The target is ribonuclease VapC from bacteria: MKPPAFIDTSHIIALVDTDDEYHALANLAGEALTGKMVTTEAVLIEFGNALSKAKYKQLAFDTIADLRNDPNIEIAPVDISLIDRALAMFGSYQDKDWSLTDCISFVVMRERGLAEALTADHHFEQAGFRAILRDLKNQNLHS

The starting binder is a nanobody, numbered sequentially along its chain: QVQLVESGGGLVQPGRSLRLSCAASGYDIDNSRSAWYRQAPGKQRELVASIRSPDRINYADSVKGRFTISRDNGKNTVYLQMNSLKPEDTAVYYCNVGAPLYWGQGTQVTVSS

Backbone model:
Amino acid sequence: MKPPAFIDTSHIIALVDTDDEYHALANLAGEALTGKMVTTEAVLIEFGNALSKAKYKQLAFDTIADLRNDPNIEIAPVDISLIDRALAMFGSYQDKDWSLTDCISFVVMRERGLAEALTADHHFEQAGFRAILRDLKNQNLHS
Amino acid sequence: QVQLVESGGGLVQPGRSLRLSCAASGYDIDNSRSAWYRQAPGKQRELVASIRSPDRINYADSVKGRFTISRDNGKNTVYLQMNSLKPEDTAVYYCNVGAPLYWGQGTQVTVSS
């Protein structure tokens, strides 16, 4: 059985924002989804914060509800222990622009043996993970 | 495993009707938004219709009054009834469910005289 893919904030934004550079590639990735997925409460918070203007709040609310209602998606809770491990990573990589949300995602992915993320964020590649939307973009450029 | 299988596309004359179906498996469509999108050659994929509940249905202006989205929860299937078809409705039609994570591979609708 293939390990679950991790869902990052940039993927969710790309799905709901038709003007996003990765919108078409996020849709293409959706045609190939076959397995379970994992995300975190921190990703949901980051997404909700990104769509906090009044005209986007219903979209953000509905999107978060749909993610939470999907039995194929596990939403990992962000407790104090996870925050502490993510902060240790955040502090250790002083030469990286990884956000605390990124570090929470990377800790979850390492601890669960996940190798692939639905993301446009190159930070996932720097952390040693496959960034699916970036790979799809590179394939389209060379095909 | 989530699968969306669209059917009901084809070649039709202007003014005729088609009914598209999207049968979902591995996902209960009653829990979320269902939608139909379309993409004509050289254009961006655009929303045609969406349904979250009987009280929360949206249509693109270009199809309002001609197209009707509906669901049969017992069959886990979403429909698009397309009446009074026009050549500008020619596109690949895609089913989309969830947040909006899951996409079908599309069904071709061609409207030509």

All structures and effects on binding are computed predictions, untested by experiment.

Trial 1 makes the replacements N31K and L101H, and predicted binding goes up. In the binder's CDR3, Leu101 rests against target Ile7, Leu15 and Ile73; histidine keeps the Leu15 contact and adds a hydrogen bond to target Asn27. Binder Pro100 now reaches target Met37 and Ile73, perhaps making up for the lost hydrophobic packing. Binder position 31 only grazes the target either way, though its contribution cannot be separated. Both replacements carry forward.

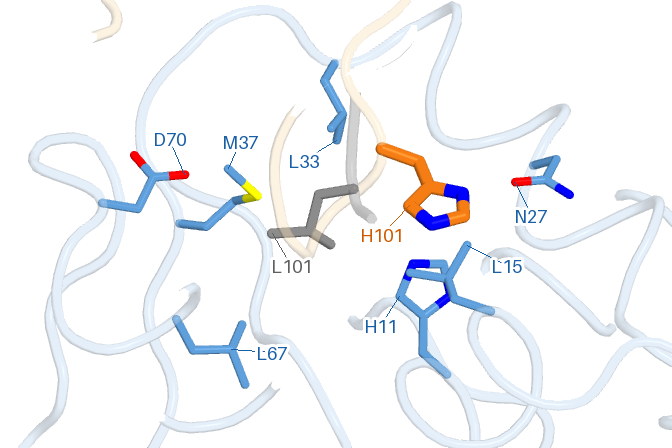
L101H, with the old side chain gray, the new one orange, and target residues including Leu15 and Asn27 blue. The close-ups each come from a single predicted structure, whose polar contacts are dashed; some don't hold up in repeat predictions, and the text doesn't count them.

If R52S, P54S and D55G are made, as in trial 2, the binder is predicted to bind worse than the best design so far. In its CDR2, Arg52 forms salt bridges with target Asp62 and Asp66. Both new serines hydrogen-bond to Asp62, but those bridges disappear, as does one from binder Arg56, and the neutral contacts may not repay the loss. Binder position 55 makes no lasting contact. Nothing is kept.

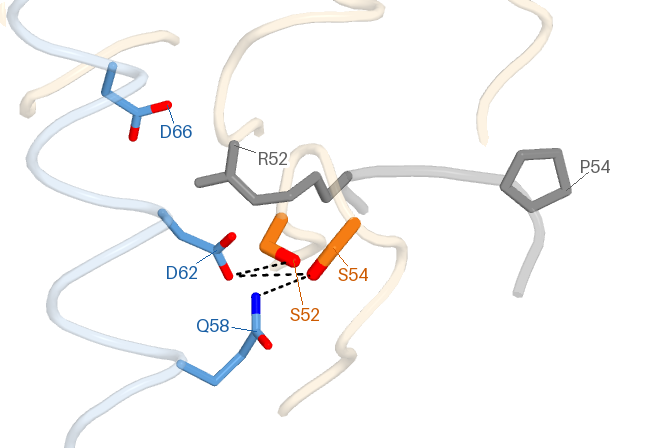
R52S and P54S beside target Gln58, Asp62 and Asp66.

After Y27H, R52K and H101N in trial 3, the binder is expected to bind far more loosely, and the set is dropped. All three original residues touch the target: Tyr27 at Asp70, Arg52 at Asp62 and Asp66, and His101 at Leu15 and Asn27. The variant cannot be placed reliably, so its contacts offer no explanation.

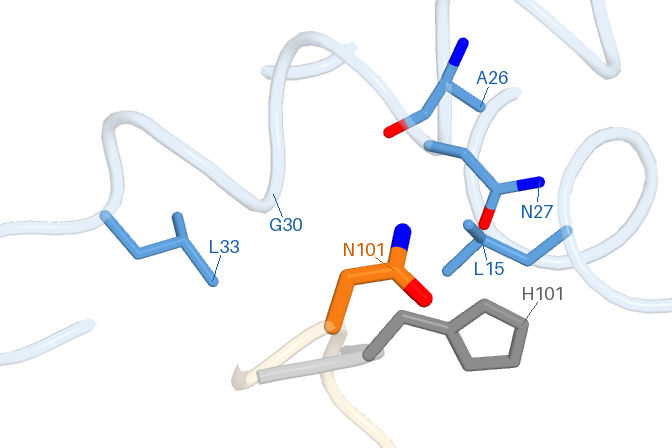
H101N, laid onto the earlier design's pose, near target Leu15 and Asn27.

In trial 4, P54S and P100G render the binder less sticky toward the target in the model. Binder Pro100 lies against target Leu33, Met37 and Ile73, whereas glycine only skims Leu15. Binder Ser54 makes little contact, the pose shifts, and binder Arg52 loses its salt bridge to target Asp62. These losses may outweigh new hydrogen bonds to target His11 and Asp66. Neither replacement is kept.

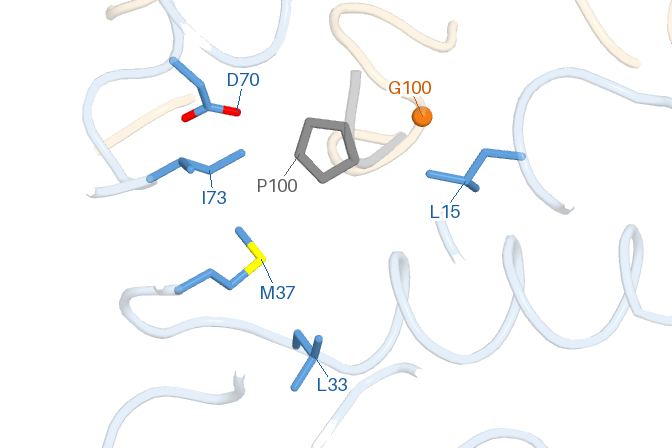
P100G among target Leu15, Leu33, Met37 and Ile73.

Trial 5 tests S32Q and P54S, and predicted affinity is sharply down. In the binder's CDR1, position 32 trades packing against target Asp66 for a hydrogen bond to the backbone of target Asn69, while binder Ser54 only brushes target Asp62. Despite gains elsewhere, binder Arg52 loses its Asp62 bridge and binder Tyr102 lets go of target Asp70, which may explain the drop. The pair is discarded.

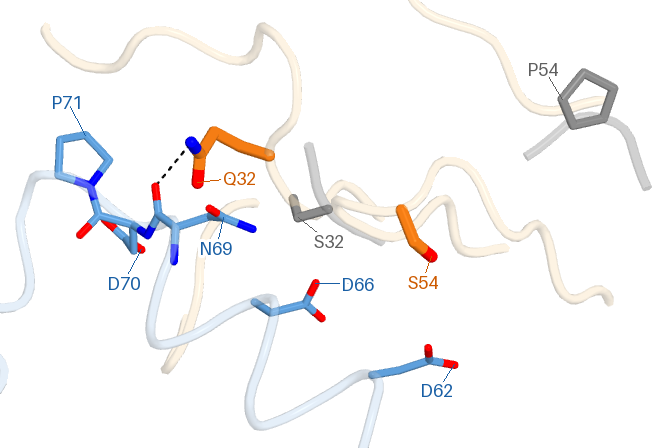
S32Q and P54S near target Asp62, Asp66, Asn69 and Asp70.

The S32R, R52A and P100G variant of trial 6 is expected to bind much less strongly than the best design so far, which stays in place. Alanine cannot reproduce the salt bridges of binder Arg52, and glycine lacks the ring that binder Pro100 sets against the target's hydrophobic residues. No dependable pose emerges, so this remains chemical inference.

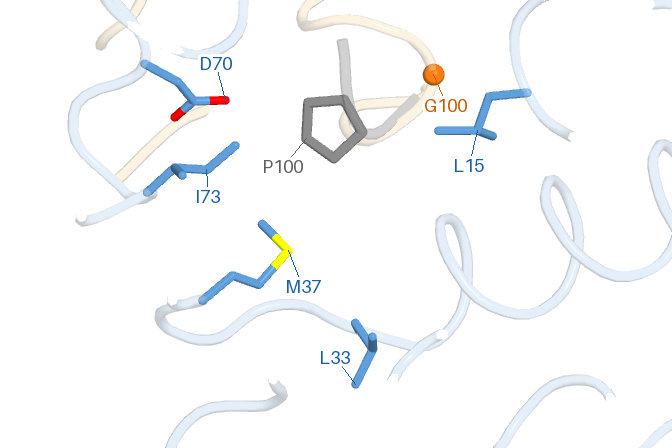
P100G with target Leu33, Met37 and Ile73.

With S32R and H101L in trial 7, predicted binding goes down. Binder Arg32 hydrogen-bonds to the backbone of target Asn69, and the restored Leu101 nestles against target Ile7, Leu15, Leu67 and Ile73. However, the histidine's bond to target Asn27 goes, and binder Pro100 leaves target Met37 and Ile73. Leucine may displace its neighbor's packing as much as add its own. Both replacements are set aside.

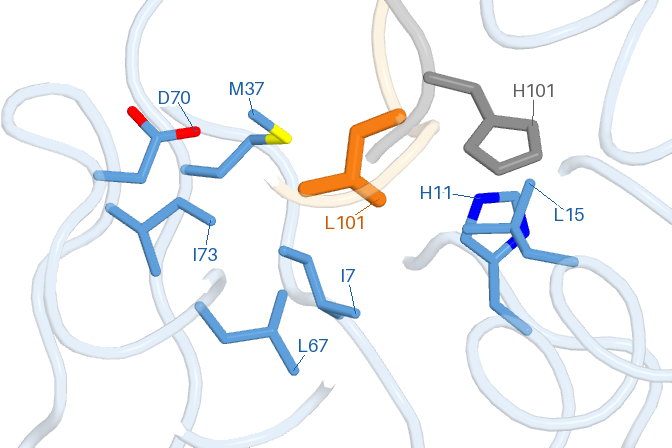
H101L among target Ile7, Leu15, Leu67 and Ile73.

If R52Y accompanies H101L, as in trial 8, the binder is predicted to bind far worse. The pair removes the charge facing target Asp62 and Asp66 and the hydrogen-bonding partner of target Asn27. Those losses are plausible causes, but the variant's placement is too uncertain to tell. It is not retained.

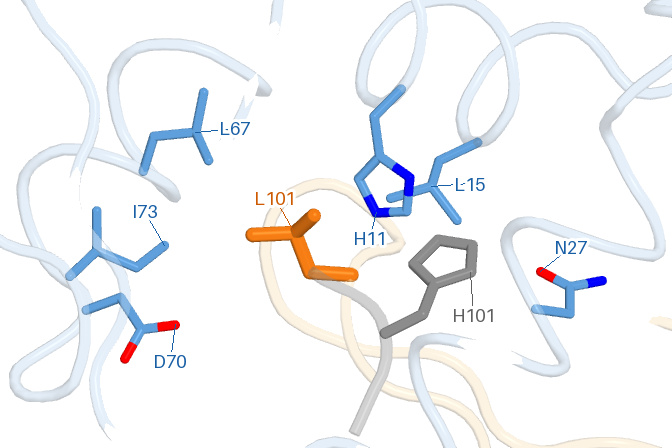
H101L near target His11, Leu15 and Asn27.

After R52S, P54S and P100G in trial 9, the binder is predicted to bind more tightly. Both serines hydrogen-bond to target Asp62, Ser54 also bonds to target Gln58, and binder Gly100 makes only glancing contact. The pose shifts, and binder framework residue Tyr37 gains a hydrogen bond to target His23. Only R52S separates this variant from trial 4, so serine is favored over arginine in this setting. Together, the smaller side chains may let the binder settle differently. All three carry forward.

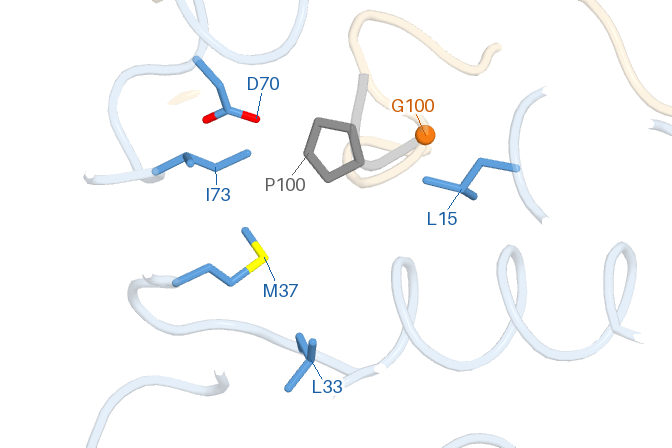
P100G beside target Leu15, Met37 and Ile73.

In trial 10, S32Q, S53R and N58K make the modeled binder stickier than the best design so far. Where binder Ser53 scarcely reaches the target, arginine lies along target Asp62 and Ala65 and forms a salt bridge with Asp66. Binder Gln32 and Lys58 touch only lightly, and hydrogen bonds from binder Arg33 and Ser54 to target Asp66 and Gln58 disappear. A positive charge against this acidic helix is the likeliest benefit, though it is not isolated. All three are kept.

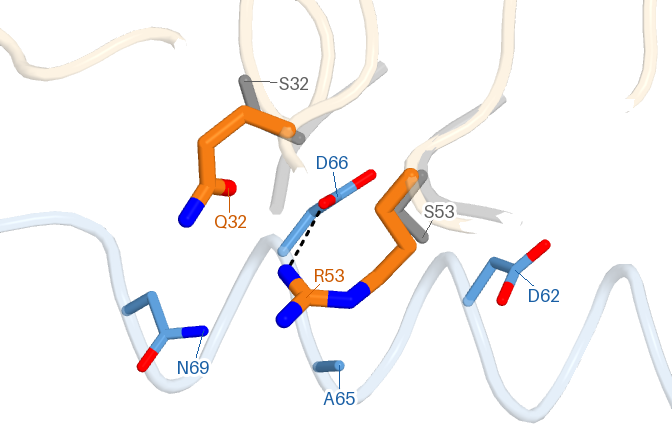
S53R and S32Q beside target Asp62, Ala65, Asp66 and Asn69.

Trial 11 tests D30S, Q32R and R53S, and predicted affinity falls steeply. Binder Ser53 still touches target Asp62 but offers Asp66 a hydrogen bond in place of a salt bridge. Binder Arg32 leans on target Asn69, and binder position 30 has no stable contact. The lost charge pair probably matters most, and the set is dropped.

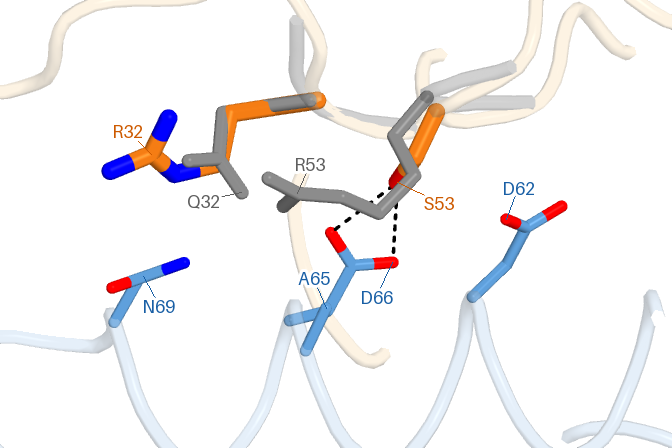
R53S and Q32R near target Asp62, Asp66 and Asn69.

The G98L and Y102F variant of trial 12 is expected to bind much less strongly, and is not kept. Binder Tyr102 hydrogen-bonds to target Asp70 and Asn72, and phenylalanine lacks its hydroxyl. Leucine may also crowd the spot where binder Gly98 grazes target Asp66. Without a trustworthy pose, neither explanation can be confirmed.

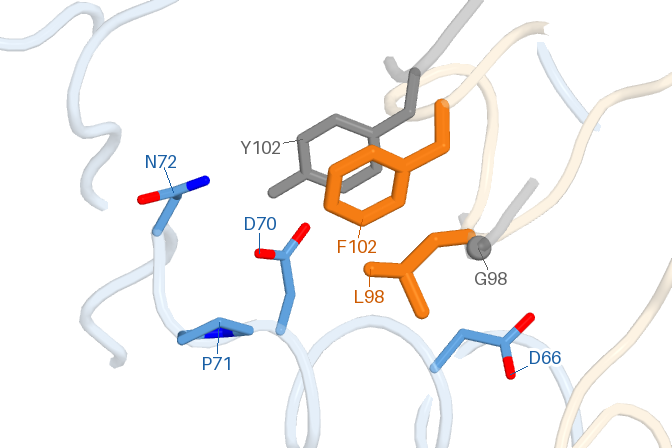
Y102F and G98L near target Asp66, Asp70 and Asn72.

With R53K, S54G and G100L in trial 13, predicted binding goes far down. Binder Leu100 gains broad packing against target Ile7, Leu33, Met37, Leu67 and Ile73. Yet the pose shifts, binder Lys53 fails to bridge to target Asp66, and the hydrogen bonds to target Asp62 and His23 vanish. Filling the hydrophobic patch seems not to compensate for these polar losses. None carries forward.

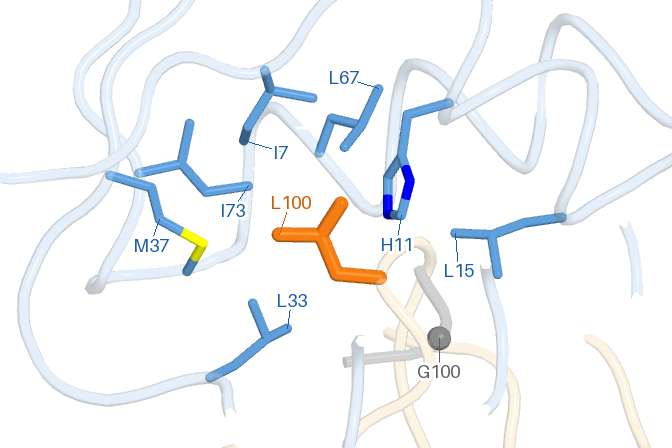
G100L among target Ile7, Leu33, Met37, Leu67 and Ile73.

If Q32N, R53K and Y102Q are made, as in trial 14, the binder is predicted to bind far worse. Binder Gln32 is peripheral, but Arg53 and Tyr102 hold the target's acidic helix and Asp70 loop. Lysine and glutamine may not reproduce their reach and shape, although no reliable pose is available to show this. The set is discarded.

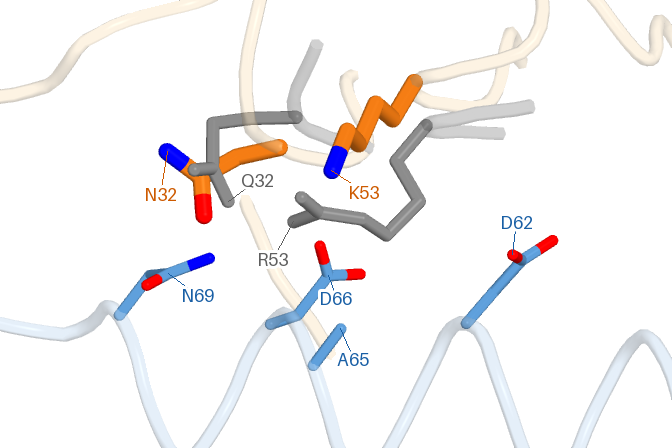
R53K and Q32N, laid onto the earlier design's pose, near target Asp62, Asp66 and Asn69.

After Q32R, R53S and G100S in trial 15, the binder is expected to bind far more loosely. Binder Arg32 bonds to the backbone of target Asn69, and binder Ser100 meets target Leu15 as binder His101 leaves it. Binder Ser53 hydrogen-bonds to target Asp62, but the Asp66 salt bridge is again missing, a probable cause. These replacements are dropped.

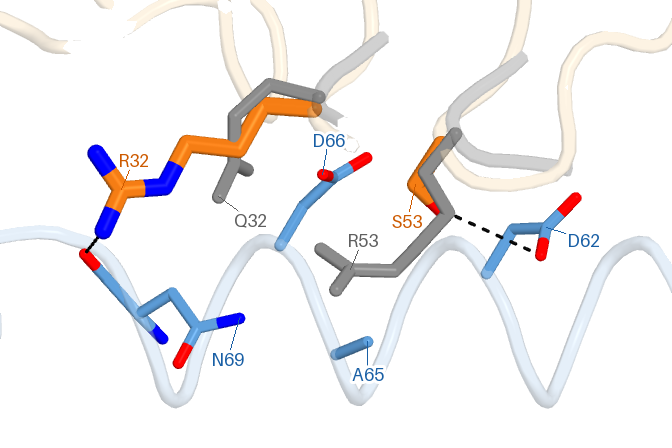
R53S and Q32R beside target Asp62, Ala65, Asp66 and Asn69.

The best design overall comes from trial 10 and carries N31K, S32Q, R52S, S53R, P54S, N58K, P100G and L101H. It is predicted to bind far better than the start, with a confidently modeled interface.

Its sequence is: QVQLVESGGGLVQPGRSLRLSCAASGYDIDKQRSAWYRQAPGKQRELVASISRSDRIKYADSVKGRFTISRDNGKNTVYLQMNSLKPEDTAVYYCNVGAGHYWGQGTQVTVSS

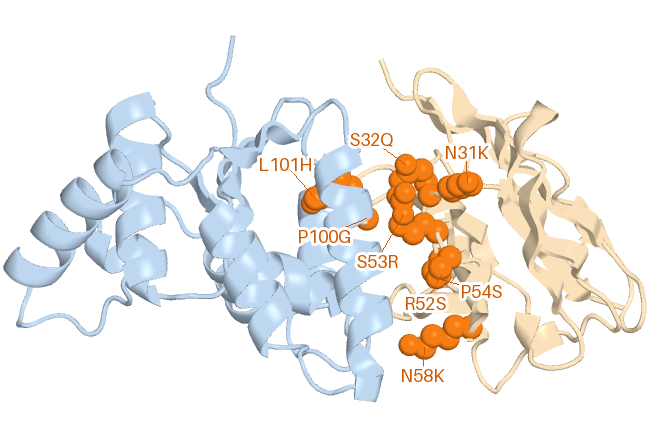
The final complex, with the target pale blue, the binder pale orange, and side chains that differ from the start as orange spheres.

Against the target's acidic helix, the predictions favor arginine at binder position 53, pairing with Asp66, and small hydrogen-bond donors at 52 and 54, facing Asp62. These serines are favored as a set with glycine at 100; variants with only part of that set fare worse. In CDR3, the predictions favor Ala99 against target Leu67, His101 combining packing on target Leu15 and Met37 with a bond to His11, and Tyr102 bonding to target Asp70 and Asn72. The binder's framework also takes part, although alternatives at these positions are untested: Tyr37, Arg45, Leu47 and Trp103 meet target His23, Glu31, Thr18 and Asn27, respectively.

The predictions disfavor serine or lysine at binder position 53, losing Tyr102, and gaining hydrophobic contact at 100 or 101 at the expense of polar bonds. Arginine at 32 appears only in variants predicted to bind more weakly. Because every trial combines replacements, these preferences are best supported in the combinations tested.